Student: I'd like to learn what improves a nanobody (VHH) against one target, a hemerythrin-like domain-containing protein from Oceanospirillales. Here are the sequences.
Target: MANQLNPSVIPQVALDFMNEDHGEAVELVNQLLIAIESDSSTKVSELLKAFFEHNQEHFAREEEQMIRVNFPPYSCHKGEHERVLEEMKTVISEWEASEDRSALQSYLTDTVANWLVNHISTMDTVTAMFVRQHS
Starting nanobody: QVQLAETGGGLVQPGGARTLSCAASESIEDMYAVGWYRQAPGKPRELVAEIYSGDVTRYGDSLKGRFTISRDNAANTVNLQMNNLAPEDTALYYCNAIIIPRGDKYDYWGQGTQVTVSS

Predicted complex (target, then binder):
């Protein structure tokens, strides 16, 4: 049985759209974990692209709100988003070259899972509260 | 490892004032946010105040006007000045520092300092 992320460990933040986007990210990770175990490399590649695009769009929506309210740590938060997107690009490139399912699984269950919980509970929680208060 | 040490708690009379101080082992100027939180028995933890770069501040919804957060860069502390204290302000007050991530470390918490407002 694939190691699934439990959606209930993802903290909720003060903005509904962020919670929706975070939930969609968790669903894509779980679809990927299933596909890694039981599906074609083409399906895995399709889901990886969808995961990257979802996070890219989600990060852009957050950054728009940060700019709108003149959020003081905007540059730091955006920098972390850029770091994560560049990391994903590297992982996707490595997947396309090698189709290493074990390495991709470790990235999702260790790196992505830990990042989601930690980033949401710290940077996103602060951002969402600040944006709500300045709306 | 960032260490946060809260001081300034204790027993205070209604209407009184108290300043809490959070001393950090690393430069607070480089942190994403530093904040004070509190938790009264049987209640959820709530934000009291946060401070960001440029000394921009934010306060919990019900606390603005009585509490002031500030940064002392020379002492490397974040201070919470509390005025006109009431029994409902009785709580364990925690310092939290959100950092630029280092591996899997995103923030640090202090142990907390108790503020008790006599009834």
């Amino acid at each position: 049985m694939a190691n699934q992320l439990n959606p209930s460990v993802i903290p909720q933040v003060a903005l509904d759209f962020m919670n929706e986007d975070h939930g969609e990210a968790v669903e894509l990770v779980n679809q990927l974990l299933i596909a890694i175990e039981s599906d074609s490399s083409t399906k895995v590649s399709e889901l990886l692209k969808a995961f990257f695009e979802h996070n890219q769009e989600h990060f852009a929506r957050e950054e728009e709100q940060m700019i709108r309210v003149n959020f003081p740590p905007y540059s730091c938060h955006k920098g972390e988003h850029e770091r994560v997107l560049e990391e994903m690009k590297t992982v996707i490139s490595e997947w396309e070259a090698s189709e290493d399912r074990s390495a991709l699984q470790s990235y999702l269950t260790d790196t992505v899972a830990n990042w989601l919980v930690n980033h949401i509970s710290t940077m996103d929680t602060v951002t969402a509260m600040f944006v709500r208060q300045h709306s | 490892q960032v260490q946060l040490a809260e001081t300034g708690g204790g027993l205070v009379q209604p209407g009184g004032a108290r300043t809490l101080s959070c001393a950090a082992s690393e430069s607070i100027e480089d942190m994403y946010a530093v904040g004070w939180y509190r938790q009264a028995p049987g209640k959820p933890r709530e934000l009291v105040a946060e401070i960001y770069s440029g000394d921009v501040t934010r306060y919990g919804d019900s606390l603005k006007g009585r509490f002031t957060i500030s940064r002392d860069n020379a002492a490397n502390t974040v201070n919470l000045q509390m005025n006109n204290l009431a029994p409902e302000d009785t709580a364990l007050y925690y310092c939290n520092a959100i950092i630029i991530p280092r591996g899997d470390k995103y923030d640090y918490w202090g142990q907390g300092t108790q503020v008790t407002v006599s009834s």
How does this starting design sit?

Tutor: In the model it rests on a patch of helices plus a short loop, target Phe71 to Pro73. Structures and outcomes here are all computed, not measured, so whether any design really binds is unknown. Numbers run sequentially along each chain, not by an antibody scheme. In CDR1, binder Tyr32 packs against target Phe71, Pro73, Cys76, His77, Met123 and Val126. In CDR2, binder Tyr52 covers the loop prolines, Val126 and Phe130, while Arg58 lies over Met129, Phe130 and Gln133. In CDR3, binder Ile98, Ile100, Pro101 and Tyr106 meet the helices. Framework Leu47 adds a contact with target Met129.

Student: Start with CDR3. What about p.Tyr106Phe, which only removes a hydroxyl?

Tutor: Binder Tyr106 packs on target Trp115, Asn118, His119 and Thr122. The swap ranks far higher than the starting design and becomes the parent sequence. Phe106 keeps those contacts and adds target Glu80 and Met123, while the backbone of binder Asp104 gains a hydrogen bond to target Asn118. A likely reason is that a ring without a polar hydroxyl suits this mostly buried-looking contact better.

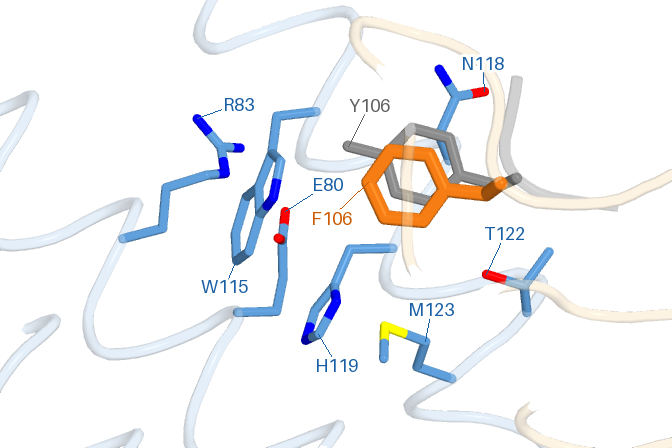
Close-up of p.Tyr106Phe, with the old side chain in gray, the new one in orange and target residues including Trp115, Asn118, His119 and Met123 in blue. Dashes in these pictures mark polar contacts in a single prediction; a bond that most other predictions lack is treated as absent in the text.

Student: Now CDR2, with p.Val56Ile. That adds one carbon to a greasy side chain.

Tutor: In the parent sequence, binder Val56 touches target Pro72 and Phe130. With isoleucine the design ranks lower, so the parent sequence stays. Ile56 touches the same two residues, so the contacts don't explain the drop. The extra bulk may fit less comfortably, but that is only a guess.

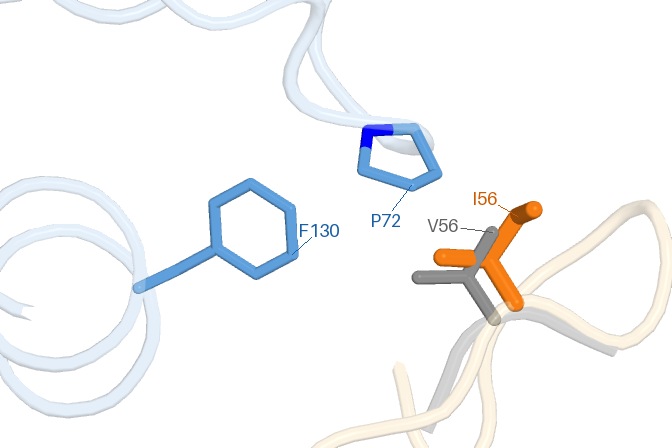
Close-up of p.Val56Ile beside target Pro72 and Phe130.

Student: Next is p.Tyr32Ser in CDR1. What does the tyrosine do there?

Tutor: Its ring packs on target Phe71, Pro73, Cys76, His77, Met123 and Val126. Its side chain also hydrogen-bonds to His77, Thr127 and the backbone of Met123. Replacing it with serine is predicted to destabilize the complex severely, and the parent sequence is kept. The model no longer settles on a reliable placement for the binder. Serine is probably too small to replace the ring's broad contact.

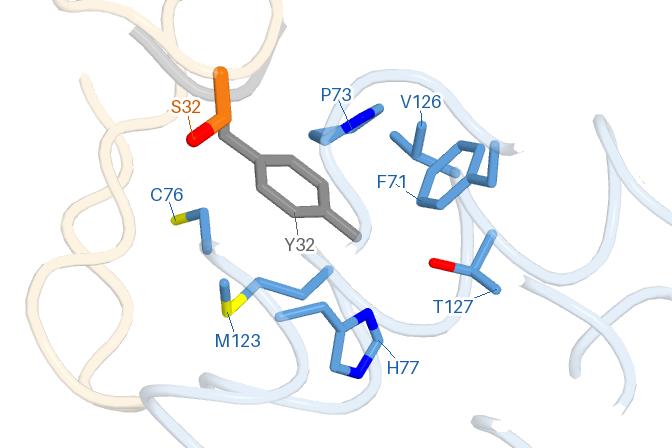
Close-up of p.Tyr32Ser, the variant laid onto the earlier design's pose, near target Phe71, His77, Met123 and Val126.

Student: And p.Tyr52His, which trades one ring for a smaller, more polar one?

Tutor: Binder Tyr52 packs on target Pro72, Pro73, Val126 and Phe130. By the score, the histidine version is far inferior, and the parent sequence holds. Again, no trustworthy pose emerges. The surroundings are largely nonpolar, so a smaller, more polar ring is plausibly a poor match.

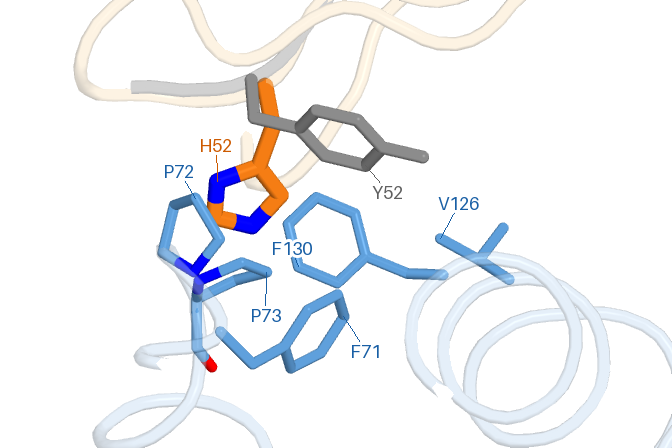
Close-up of p.Tyr52His, the variant laid onto the earlier design's pose, near target Pro72, Pro73, Val126 and Phe130.

Student: Back to CDR1 with p.Tyr32Phe. The ring stays, but the hydroxyl goes.

Tutor: So what is at stake is the set of hydrogen bonds to target His77, Thr127 and the Met123 backbone. The modelled interaction gets stronger, and Phe32 enters the parent sequence. Those bonds disappear, yet every packing contact of the ring remains. The inference is that the ring matters more here than the hydroxyl, whose bonds may not repay the cost of burying a polar group.

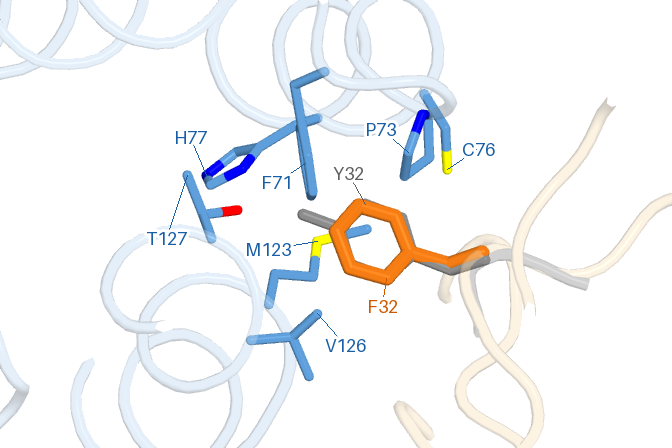
Close-up of p.Tyr32Phe, with target Phe71, Cys76, His77, Met123 and Thr127 among the residues drawn.

Student: Now a pair in CDR2, p.Ser53Met + p.Arg58Met. What do the old residues touch?

Tutor: Binder Ser53 just grazes target Pro72 and Pro73. Arg58 packs on target Met129, Phe130 and Gln133. Together the swaps are predicted to stabilize the complex, and both are carried forward. Met53 now packs on target Cys76, and Met58 keeps all of Arg58's contacts. Nearby, binder Tyr52 trades target Pro72 for Phe71 and gains a side-chain hydrogen bond to the backbone of Val126. Uncharged, flexible methionines may suit this greasy surface, but the pair was tested only together, so neither swap can claim the gain.

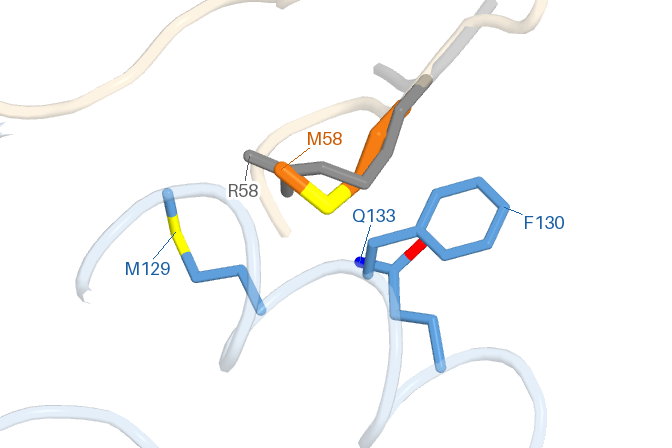
Close-up of p.Arg58Met beside target Met129, Phe130 and Gln133.

Student: Next, two histidines in CDR3: p.Pro101His + p.Phe106His.

Tutor: In the parent sequence, binder Pro101 packs on target Glu80 and Met123, and Phe106 on Glu80, Asn118, His119, Thr122 and Met123. This double variant ranks far lower, leaving the parent sequence unchanged. The binder is modelled in a different pose, and neither histidine holds a lasting contact with the target. Swapping two nonpolar side chains for polar ones probably weakens the CDR3 packing, though the pair doesn't show which change matters more.

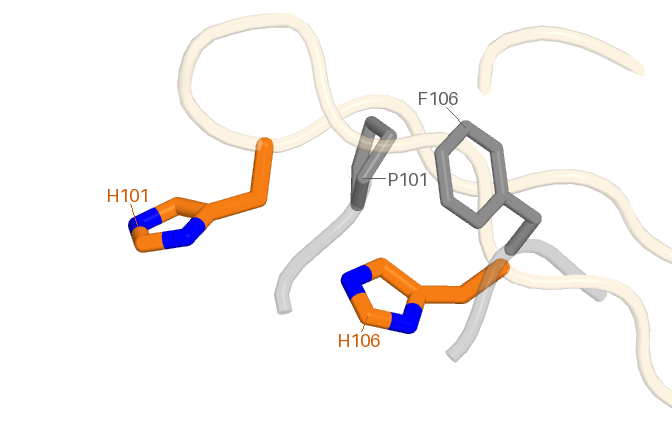
Close-up of p.Phe106His and p.Pro101His, the old binder laid onto the new pose, with no target residue close enough to be drawn.

Student: What about p.Phe32Ile? It is still hydrophobic, but not aromatic.

Tutor: Binder Phe32 packs on target Phe71, Pro73, Cys76, His77, Met123 and Val126. The isoleucine swap is far inferior by the score, and the parent sequence remains. The model gives no dependable pose. Being hydrophobic seems not to be enough here; the flat, wide aromatic ring is likely what covers so many neighbours.

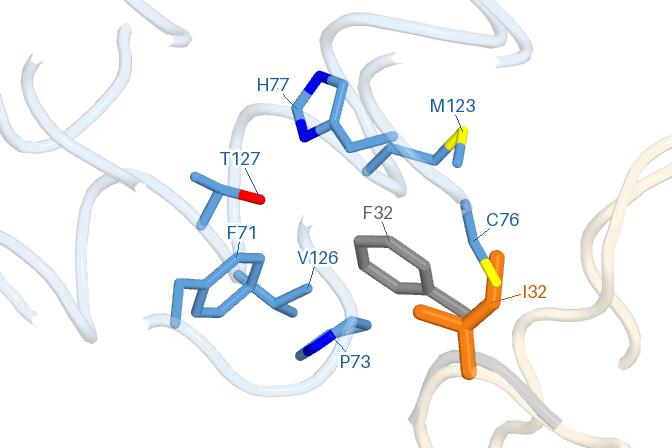
Close-up of p.Phe32Ile, the variant laid onto the earlier design's pose, near target Phe71, Pro73, Cys76 and Met123.

Student: Then the same replacement in CDR3, p.Phe106Ile.

Tutor: Here the old ring touches target Glu80, Asn118, His119, Thr122 and Met123. The swap is predicted to destabilize the complex strongly, so Phe106 stays. The binder moves to another pose, in which Ile106 has no steady target contact. As a single change, it suggests that this position too needs an aromatic ring rather than just any greasy side chain.

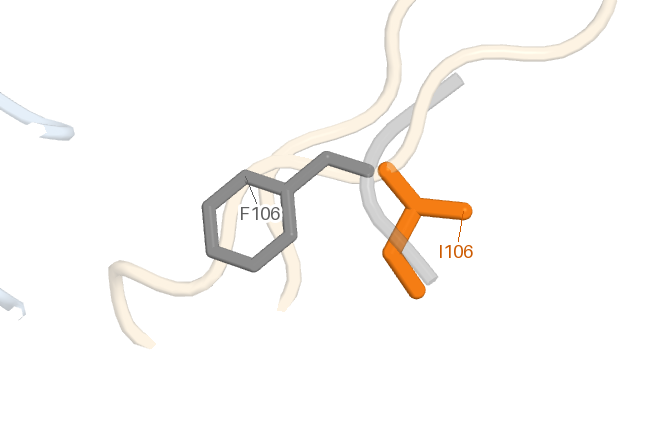
Close-up of p.Phe106Ile, the old binder laid onto the new pose, with no target residue close enough to be drawn.

Student: And p.Phe106Ser, small and polar, at that same position?

Tutor: The same five target contacts are at risk. The modelled interaction gets weaker, plainly but not drastically, and the parent sequence stands. Ser106 hydrogen-bonds to target Asn118 through both its backbone and its side chain, while the backbone bond from binder Asp104 to Asn118 is lost. New hydrogen bonds probably can't make up for the missing ring. Why serine falls less far than isoleucine isn't clear from the contacts.

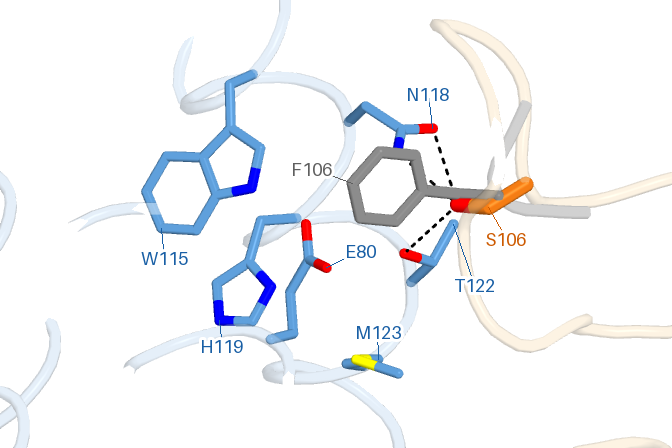
Close-up of p.Phe106Ser, with target Glu80, Trp115, Asn118, His119, Thr122 and Met123.

Student: Next is p.Asp104Phe + p.Asp107Gly, which removes two acidic residues.

Tutor: Binder Asp104 offers a backbone hydrogen bond to target Asn118, and Asp107 packs on target Thr122. The double swap ranks far lower and is not adopted. Phe104 hardly meets Asn118, and Gly107 has no steady contact. Farther away, binder Glu50, Tyr59 and Ile100 lose their contacts with target Val126, Gln133 and Cys76. A bulky ring at 104 may disturb the loop, but the two changes can't be separated.

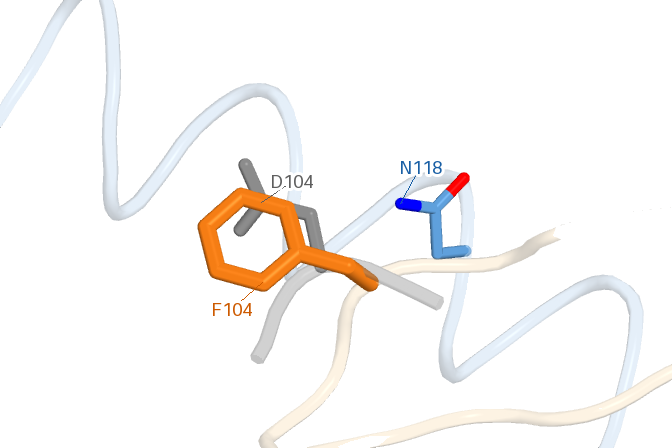
Close-up of p.Asp104Phe beside target Asn118.

Student: Now p.Ala33Ile in CDR1. Does alanine do much there?

Tutor: Not directly: binder Ala33 only brushes target Val126. Even so, the isoleucine version is far inferior by the score, and the parent sequence is unchanged. No reliable pose results. The likeliest reason is size, since a much larger side chain may not fit where alanine sits.

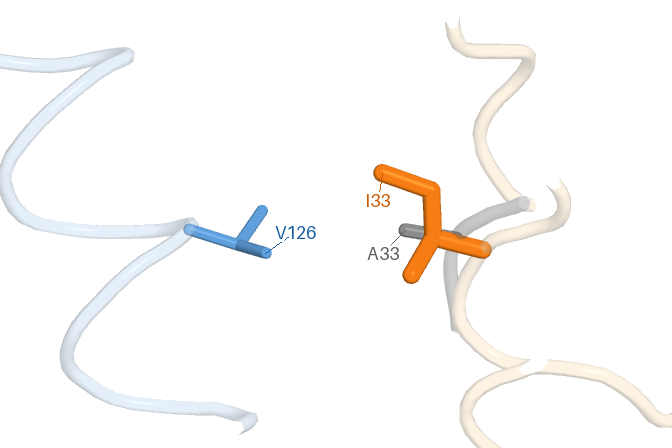
Close-up of p.Ala33Ile beside target Val126.

Student: Another pair: p.Val56Leu + p.Pro101Ile.

Tutor: Binder Val56 packs on target Pro72 and Phe130, and Pro101 on Glu80 and Met123. The combination is predicted to destabilize the complex by a large margin, so both old residues stay. Leu56 adds a contact with target Pro73, but Ile101 has no steady one. The pose shifts: binder Phe32 loses target Phe71, Pro73 and Cys76 and picks up Thr122, while Ile100 gains Thr122 and Met123. Losing much of Phe32's packing may explain the drop, but not which swap causes it.

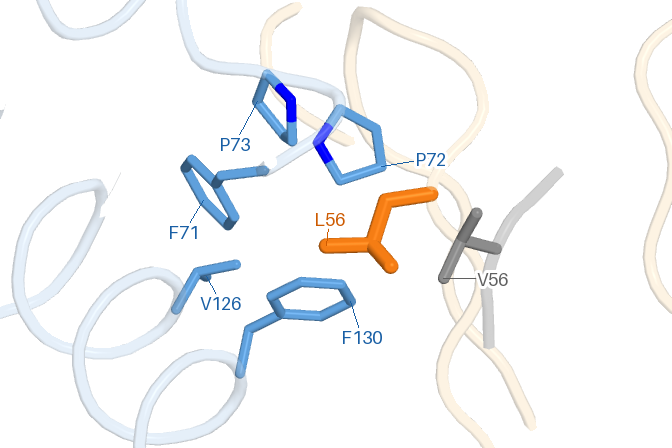
Close-up of p.Val56Leu, with target Phe71, Pro72, Pro73, Val126 and Phe130.

Student: And p.Tyr52Asn + p.Phe106His, changing two aromatic residues at once?

Tutor: Binder Tyr52 packs on target Phe71, Pro73, Val126 and Phe130 and hydrogen-bonds to the Val126 backbone. Phe106 has its five CDR3 contacts. The pair ranks far lower, and the parent sequence is retained. The model finds no convincing pose. Two large rings give way to more polar side chains, which probably weakens the packing in both loops, though the blame can't be divided.

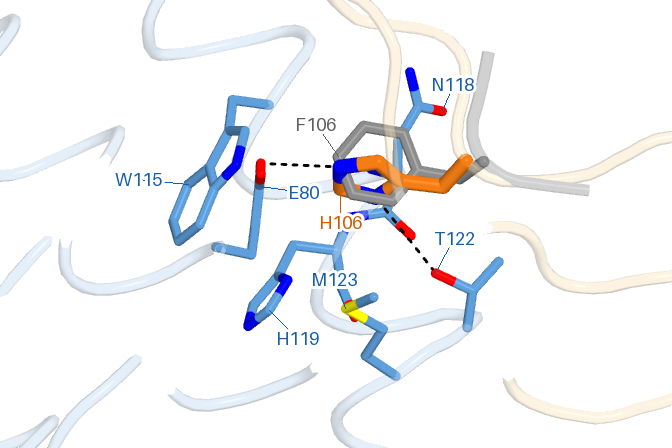
Close-up of p.Phe106His, with target Glu80, Trp115, Asn118, His119, Thr122 and Met123.

Student: What if the hydroxyl returns at 32, with p.Phe32Tyr in the current parent sequence?

Tutor: Phe32 packs on the same six target residues as before. This time the score is about level, so the parent sequence keeps phenylalanine. Tyr32 retains all the packing and regains hydrogen bonds to target His77 and Thr127, while binder Phe106 loses its contact with Glu80. The gain and loss may roughly cancel. The advantage of phenylalanine over tyrosine therefore seems to depend on the rest of the sequence.

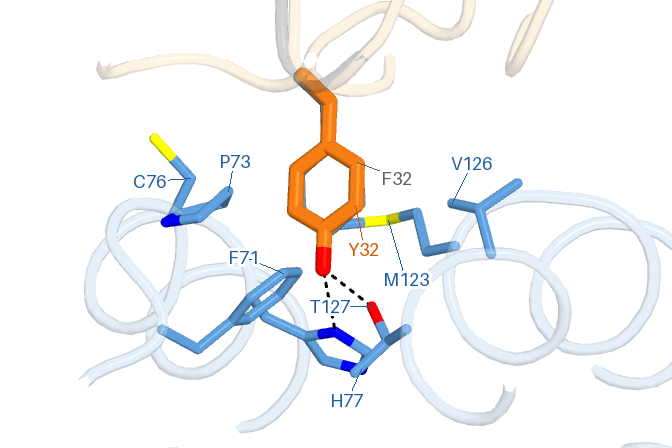
Close-up of p.Phe32Tyr, with target Phe71, Cys76, His77, Met123 and Thr127 among the residues drawn.

Student: And p.Asp104Thr, a single change at 104?

Tutor: The backbone of binder Asp104 hydrogen-bonds to target Asn118. With threonine, the modelled interaction gets much weaker, and the parent sequence stays as it is. Thr104 scarcely reaches Asn118, and the binder takes a different pose. Losing the aspartate's charge may upset the loop, but the contacts alone don't show why.

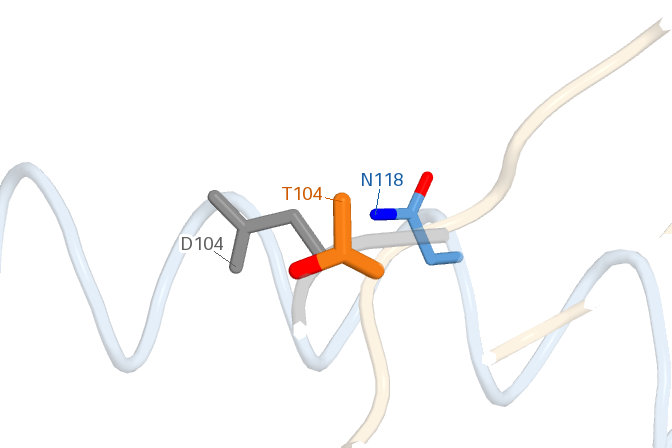
Close-up of p.Asp104Thr beside target Asn118.

Student: That completes the trials. Which design comes out on top?

Tutor: The parent sequence carrying Phe32, Met53, Met58 and Phe106. It ranks far higher than the starting design, and its modelled interface is confident.
Final nanobody: QVQLAETGGGLVQPGGARTLSCAASESIEDMFAVGWYRQAPGKPRELVAEIYMGDVTMYGDSLKGRFTISRDNAANTVNLQMNNLAPEDTALYYCNAIIIPRGDKFDYWGQGTQVTVSS

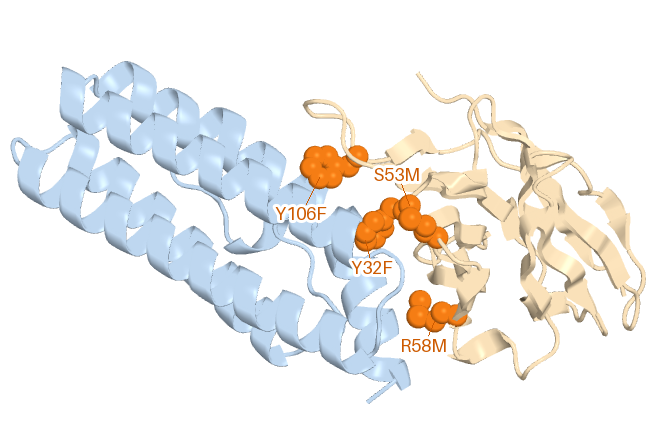
The whole final complex, with the target in pale blue, the binder in pale orange and the side chains that differ from the start as orange spheres.

Student: So what does this target want from a binder?

Tutor: The predictions favor aromatic rings at three binder positions. At 32, phenylalanine or tyrosine works, while serine and isoleucine fail. At 106, phenylalanine is clearly preferred to tyrosine, and isoleucine and serine both rank lower; histidine was tried only alongside other swaps. At 52, tyrosine is favored: histidine alone fails, and asparagine fails in a pair.

Around those rings, the predictions favor methionine at 53 and 58, though only as a pair. They also favor keeping valine at 56, where isoleucine ranks lower and leucine fails in company. Small alanine at 33 looks worth keeping, since isoleucine there does badly. Asp104 is best left alone: threonine fails by itself, and phenylalanine fails alongside a change at 107. Pro101 also looks worth keeping, but it was only ever changed together with another residue.

The general lesson is to cover this largely nonpolar patch with well-fitting rings, and to be wary of replacing them with small, polar or non-aromatic side chains. Extra hydrogen bonds don't reliably make up for lost packing, and extra bulk is no sure gain. Binder Leu47, Glu50, Tyr59, Ile98 and Ile100 also touch the target, but no trial changes them, so their preferences remain open.